User: The target is a protein kinase domain-containing protein from Diversisporales, possibly just one domain of it. The binder is an antibody Fv.

Target: MSQEKGIFYCPAGHSYNNYSHLFHSRCNSCTNENFSREFGTWSSGNVEIDKAIQKSQKNHQEYYGNSLQWIPYNNFRDIKHIADGGYGSVCSAILKNGIKKDWDFNKQDWEYSYVGSKVALKEINDSRHDISKFLREVCYFYLDYKLF

Starting binder: VH: EVKLHQSGAELVNPGASVKISCKAPGYGFPMFETEWVKQRPGHGLEWIGEIHAFFGITSYNEKFKDKATFTADTSSNTAYMQLSSLTSDDSAVYYCAKVSFGYWGQGTTVTVSS VL: DIELTQSPSSMYASLGERVTITCKASQDVNNELNWFQQKPGKSPKTLIYHASNLMDGVPSRFSGSGSGQDYSLIISSLEFEDMGIYYCLQDYKKPYTFGGGTKLELK

Where does it sit?

Model: It covers the target's Tyr63 to Leu68 stretch, a patch around Lys122 and Tyr142, and the tail from Asp144 to Phe148. All structures and effects here come from computational prediction, not measurement. Numbering is sequential along each chain. Binder residues are marked heavy or light; the rest are the target's.

User: The first step combines heavy Phe32His, light Asn53Tyr and light Lys93Ser. Heavy Phe32 rests on Tyr63, light Asn53 grazes Asn28, and light Lys93 lies against Tyr114, Lys146 and Phe148. Is this a downgrade?

Model: Yes, a large predicted downgrade, with no reliable pose. Shrinking two packing side chains may be costly, but the three substitutions cannot be separated.

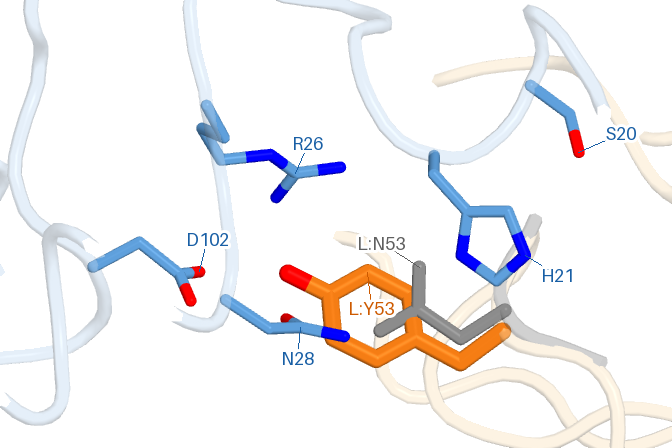
Light Asn53Tyr overlaid on the earlier pose near Arg26 and Asn28, with the old side chain gray, the new one orange and target residues blue. These views use one predicted model apiece and draw its polar contacts as dashes; the description keeps to bonds found in a majority of the models.

User: Next come heavy Phe32Leu, heavy Tyr103Met and light Asn53Ala. The old residues pack on Tyr63, brush Tyr64 and brush Asn28, respectively. Does this compromise binding?

Model: Yes, severely, in the prediction, and the antibody finds no convincing placement. Leucine and methionine remain hydrophobic, but may be poor substitutes for flat rings beside the target's tyrosines.

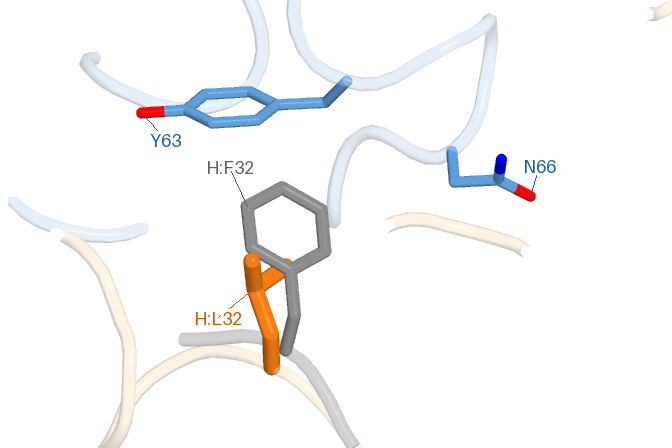
Heavy Phe32Leu overlaid on the earlier pose, near Tyr63 and Asn66.

User: Take heavy Phe32Leu with only light Asn53Asp, changing the same contacts with Tyr63 and Asn28. Is binding lower or higher?

Model: Predicted binding is far lower, again without a dependable pose. Every variant so far changes both heavy 32 and light 53, so either could be responsible.

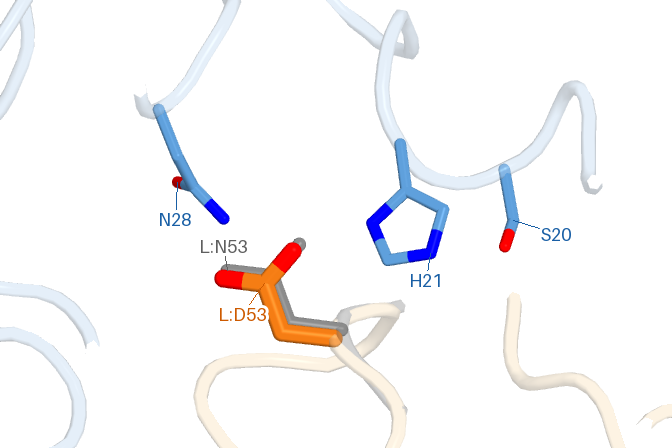
Light Asn53Asp overlaid on the earlier pose, near Ser20, His21 and Asn28.

User: Heavy Ser59 hydrogen-bonds to Lys122, and the backbone of light Asp91 to Lys146. Could heavy Ser59Asn with light Asp91His weaken the interaction?

Model: Yes, it likely weakens it greatly, and no trustworthy pose emerges. Trading an acid for a bulkier ring beside a lysine is a plausible cause. The starting design remains the baseline.

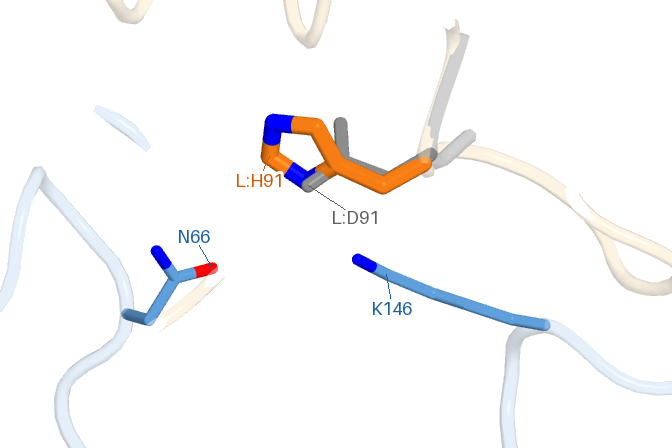
Light Asp91His overlaid on the earlier pose, near Asn66 and Lys146.

User: Light Ser52 skims Ser20, Phe23 and Arg26, while light Tyr96 packs against Lys146. With light Ser52Phe and light Tyr96Leu, is binding up, down or flat?

Model: Up, as modelled, and both substitutions enter the baseline. Light Phe52 packs against His24 and Arg26, and its backbone hydrogen-bonds to Ser20. Light Leu96 has no lasting contact, while heavy Phe32 gains Ser56 and Leu68. A ring lying against histidine and arginine could explain the gain, though the leucine may contribute indirectly.

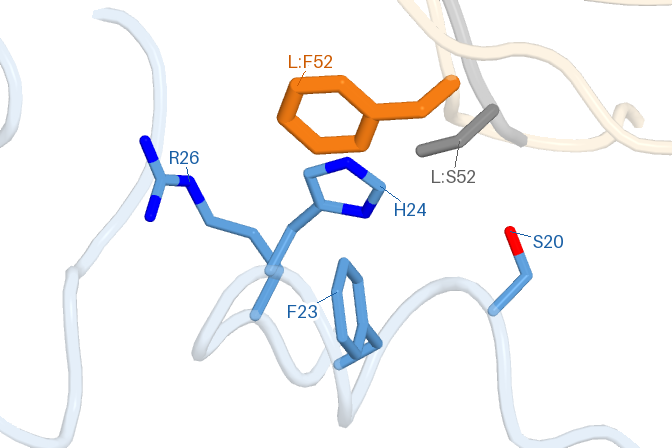
Light Ser52Phe beside Ser20, Phe23, His24 and Arg26.

User: In this baseline, heavy Phe29 packs on Tyr63, heavy Ser100 hydrogen-bonds to Asn66, and light Lys93 contacts Lys146 and Phe148. Do heavy Phe29Leu, heavy Ser100Ile and light Lys93Arg strengthen binding?

Model: No, predicted binding gets weaker. Light Arg93 adds Tyr114 and bonds to the Tyr145 backbone instead of that of Phe148. But heavy Leu29 hardly reaches Tyr63, and heavy Ile100 packs on Asn66 without a hydrogen bond. Looser packing around Tyr63 may outweigh the gains.

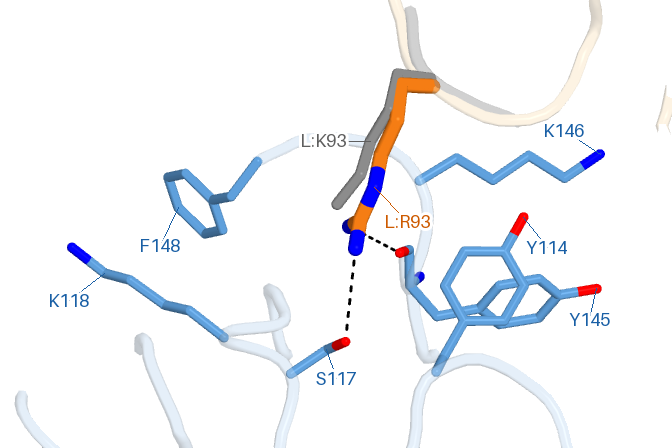
Light Lys93Arg among Tyr114, Tyr145, Lys146 and Phe148.

User: Heavy Phe32 now touches Ser56, Tyr63 and Leu68, and light His50 rests on Gly65. Should heavy Phe32Asn with light His50Phe count as a downgrade?

Model: Yes, a predicted downgrade. The pose shifts, light Phe50 lies against Lys101, Asp102, Glu111 and Ser113, and heavy Asn32 holds no steady contact. A small polar side chain probably cannot replace the ring's packing, although either substitution could drive the shift.

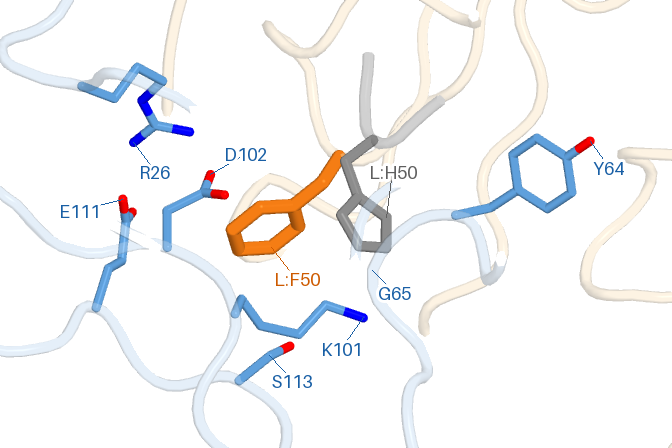
Light His50Phe near Gly65, Lys101, Asp102, Glu111 and Ser113.

User: Light Phe52 packs on His24 and Arg26, light Asn53 on His21, and light Leu96 on nothing consistently. Do light Phe52Ser, light Asn53Tyr and light Leu96Tyr compromise binding?

Model: Yes, heavily, according to the prediction. Light Ser52 and light Tyr53 both hydrogen-bond to Arg26, the latter also to Asp102, and light Tyr96 regains Lys146, but the pose moves. This undoes both earlier substitutions, and the new bonds apparently do not compensate.

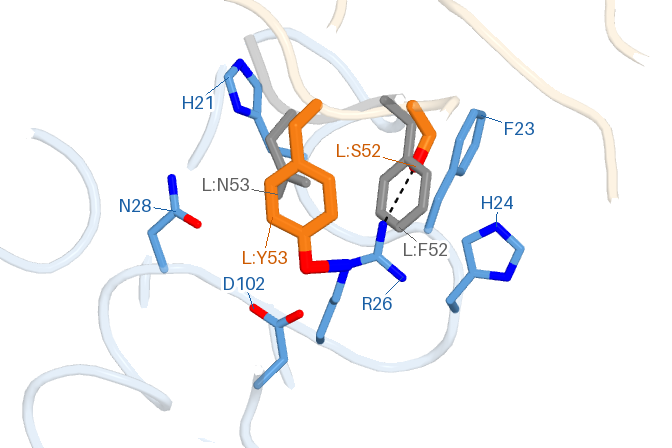
Light Phe52Ser and light Asn53Tyr near His24, Arg26 and Asp102.

User: Heavy Glu33 hydrogen-bonds to Tyr142, and heavy Thr58 just reaches Lys122. Is binding lower or higher after heavy Glu33Phe and heavy Thr58Ile?

Model: Lower, as computed. Heavy Phe33 packs on Tyr142, heavy Ile58 only skims Tyr87 and Lys122, and neighboring heavy Phe32 loses Ser56 and Leu68. Tyr142 may be better served by a hydrogen-bond partner here than by another ring.

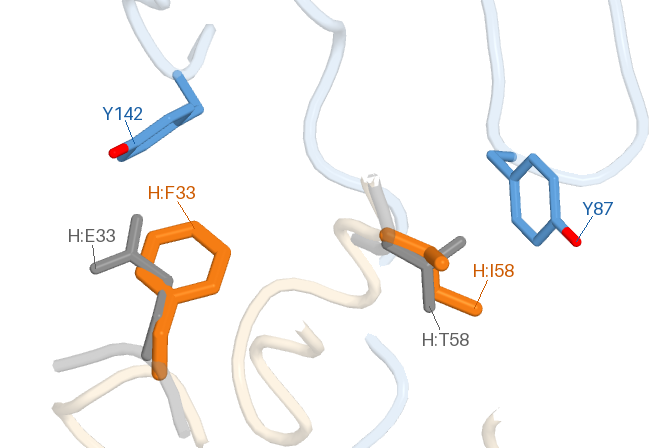
Heavy Glu33Phe and heavy Thr58Ile with Tyr87 and Tyr142.

User: Heavy Gly56 grazes Tyr87, and light His50 sits on Gly65. Could heavy Gly56Arg with light His50Leu weaken the interaction?

Model: Yes, it is expected to. Heavy Arg56 still only grazes Tyr87. Light Leu50 keeps Gly65 and adds Lys101, but nearby light residues lose Ser20 and His21. Leucine may seat this loop less well, or the heavy loop may need glycine's flexibility.

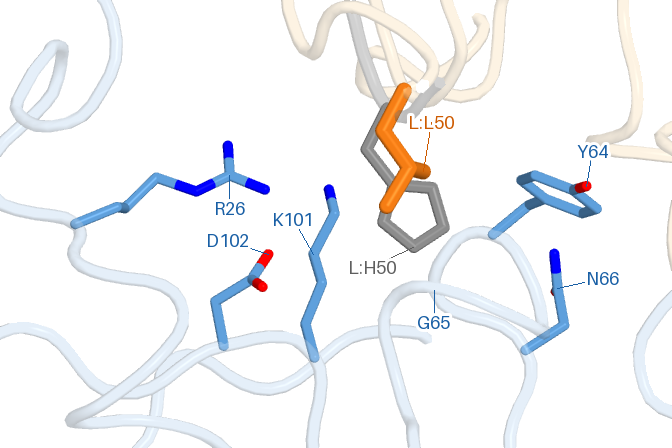
Light His50Leu near Gly65, Lys101 and Asp102.

User: Light Phe52 covers His24 and Arg26, while light Asp91 holds Lys146 through a backbone hydrogen bond and a salt bridge. Up, down or flat for light Phe52Asn with light Asp91His?

Model: Far down, in the prediction. Light Asn52 keeps His24 and hydrogen-bonds to Arg26, but light His91 loses both bonds to Lys146. That makes histidine here suspect again, though removing the phenylalanine may also matter.

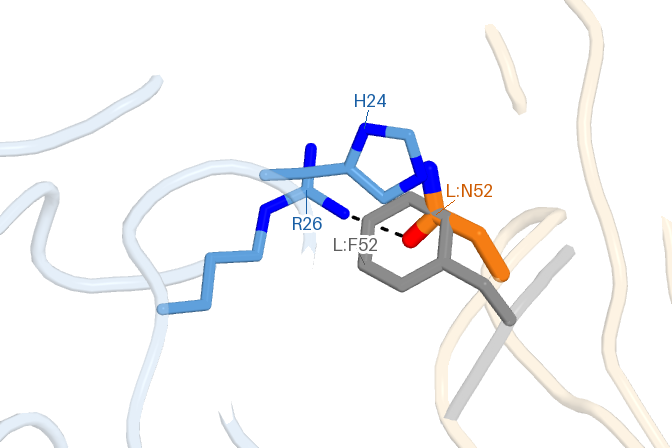
Light Phe52Asn beside His24 and Arg26.

User: Light Asn53 packs on His21, the backbone of light Leu54 bonds to it, and light Asp91 has its two links to Lys146. Do light Asn53Thr, light Leu54Asp and light Asp91Pro strengthen binding?

Model: Yes, predicted binding strengthens, and all three join the baseline. Light Asp54 hydrogen-bonds to His21, light Thr53 brushes Asn28 and Asp102, and light His50 gains a bond to Asp102. Light Pro91 keeps the backbone bond to Lys146, so the salt bridge appears dispensable. Proline may steady the loop, but no single substitution can take the credit.

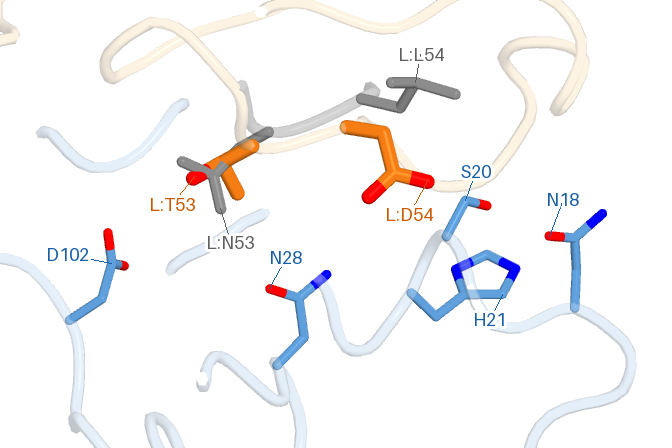
Light Leu54Asp and light Asn53Thr near His21, Asn28 and Asp102.

User: Heavy Tyr103 and light Tyr49 both pack on Tyr64, the former also bonding to the Glu62 backbone. Light His50 contacts Gly65, Lys101 and Asp102. Are heavy Tyr103Gly, light Tyr49Val and light His50Tyr a downgrade?

Model: Yes, a major predicted one. The antibody repositions: heavy Gly103 has no stable contact, light Val49 meets Glu62, and light Tyr50 meets Gln61 and Tyr64. Removing two rings around Tyr64, along with the histidine's hydrogen bonds, probably unseats this region.

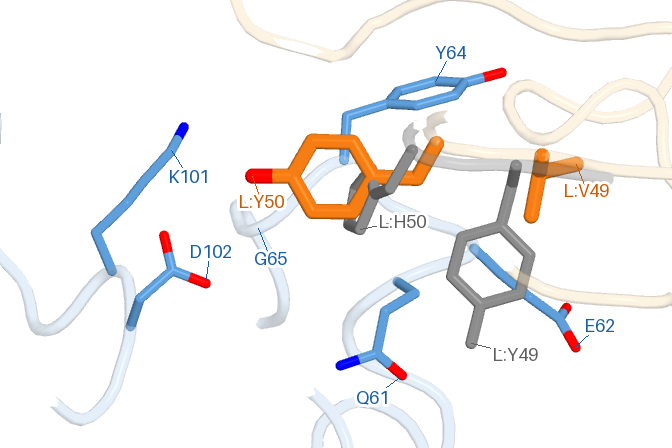
Light His50Tyr and light Tyr49Val near Gln61, Glu62 and Tyr64, with the old binder overlaid on the new pose.

User: Heavy Ser59 now skims Lys122 and Asp144, the backbone of light Asn30 bonds to Lys101, and light Tyr49 covers Tyr64 and Gly65. Do heavy Ser59Glu, light Asn30Ser and light Tyr49Asp compromise binding?

Model: Yes, drastically as modelled, leaving no credible pose. Putting a charge where a ring packed on Tyr64 is one likely cost, and heavy Glu59 might also repel Asp144.

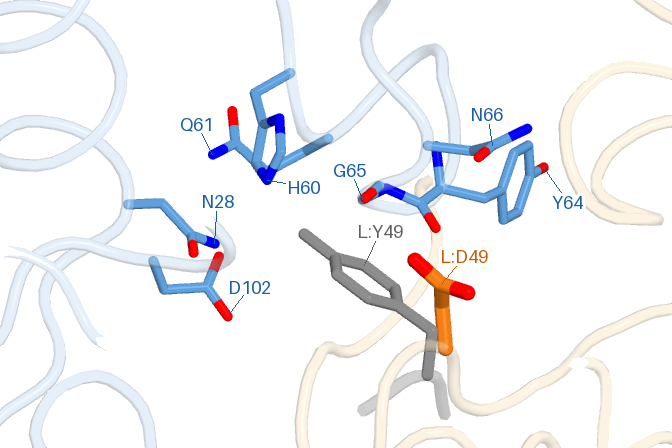
Light Tyr49Asp overlaid on the earlier pose, near Tyr64 and Gly65.

User: Heavy Met31 packs on Leu68, heavy Glu33 bonds to Tyr142, and heavy Ser100 rests on Asn66. Is binding lower or higher with heavy Met31Leu, heavy Glu33Arg and heavy Ser100Ala?

Model: Much lower, by prediction. Heavy Leu31 keeps Leu68, heavy Ala100 scarcely meets Asn66, and heavy Arg33 forms a salt bridge with Asp144 in a shifted pose. As with phenylalanine at heavy 33, the Tyr142 hydrogen bond disappears, which may contribute.

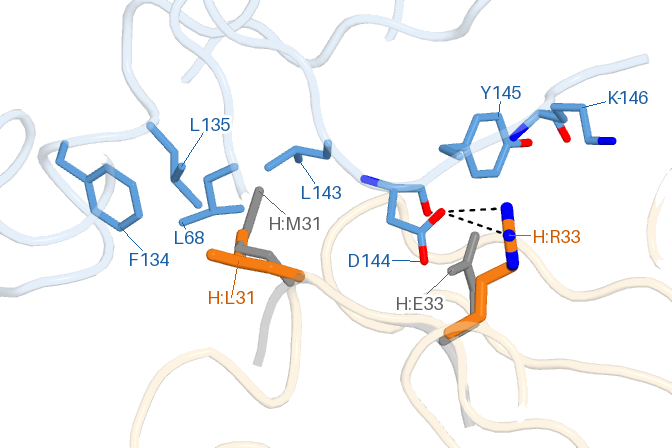
Heavy Met31Leu and heavy Glu33Arg near Leu68 and Asp144, with the old binder overlaid on the new pose.

User: Heavy Phe32 packs on Ser56, Tyr63 and Leu68, light Asp54 bonds to His21, and the light Pro91 backbone to Lys146. Could heavy Phe32Gln, light Asp54Leu and light Pro91His weaken the interaction?

Model: Yes, a steep loss is predicted. The pose changes, heavy Gln32 only brushes Tyr63, light Leu54 loses His21, and the light His91 backbone bonds to Tyr114 instead. All three give up their contacts, so the cost may be shared.

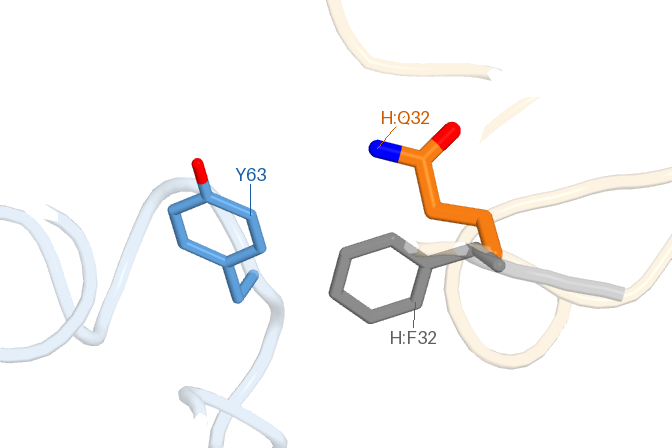
Heavy Phe32Gln beside Tyr63, with the old binder overlaid on the new pose.

User: Light Phe52 lies against His24 and Arg26, and light Asp54 bonds to His21. Up, down or flat for light Phe52Asp with light Asp54Leu?

Model: Sharply down, as computed. Light Asp52 hydrogen-bonds to His24 and forms a salt bridge with Arg26, while light Leu54 merely packs on His21. The new polar bonds may not repay the cost of shedding water and losing the ring, though the lost His21 bond could matter too.

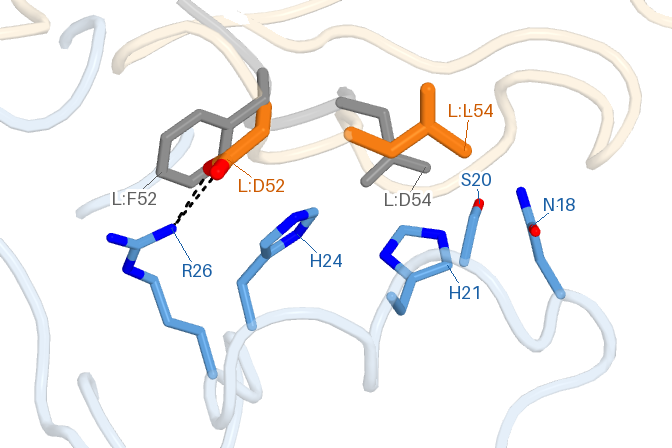
Light Phe52Asp and light Asp54Leu near His21, His24 and Arg26.

User: Which design is best overall?

Model: The one carrying light Ser52Phe, Asn53Thr, Leu54Asp, Asp91Pro and Tyr96Leu, with the heavy chain unchanged. It is predicted to bind far better than the start, with moderate confidence in its interface.

Final binder: VH: EVKLHQSGAELVNPGASVKISCKAPGYGFPMFETEWVKQRPGHGLEWIGEIHAFFGITSYNEKFKDKATFTADTSSNTAYMQLSSLTSDDSAVYYCAKVSFGYWGQGTTVTVSS VL: DIELTQSPSSMYASLGERVTITCKASQDVNNELNWFQQKPGKSPKTLIYHAFTDMDGVPSRFSGSGSGQDYSLIISSLEFEDMGIYYCLQPYKKPLTFGGGTKLELK

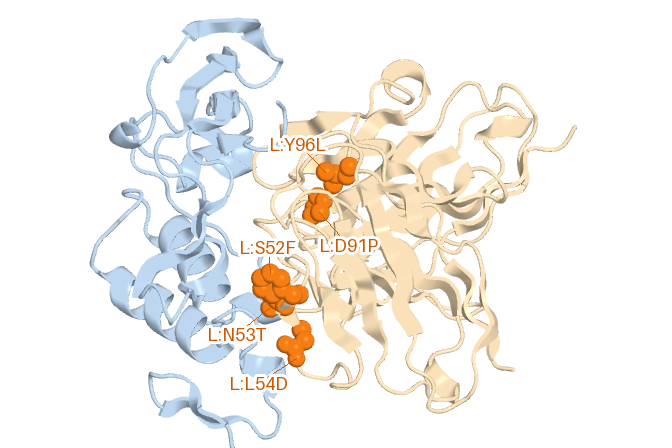
The whole final complex, with the target pale blue, the binder pale orange and side chains that differ from the start as orange spheres.

User: What does this target want from a binder?

Model: The predictions favor aromatic packing in three places: heavy Phe29 and Phe32 on Tyr63, heavy Tyr103 and light Tyr49 on Tyr64, and light Phe52 on His24 and Arg26. Around these they favor hydrogen bonds from heavy Glu33 to Tyr142, light His50 to Gly65 and Asp102, and light Asp54 to His21. At the target's tail, light Pro91 keeps a backbone bond to Lys146, light Lys93 packs on Phe148, and light Lys94 pairs with Asp144.

They disfavor variants that remove those rings, replace heavy Glu33 or light His50, or put histidine at light 91, even when a new salt bridge appears. Because substitutions always come in groups, each preference for a single position remains an inference.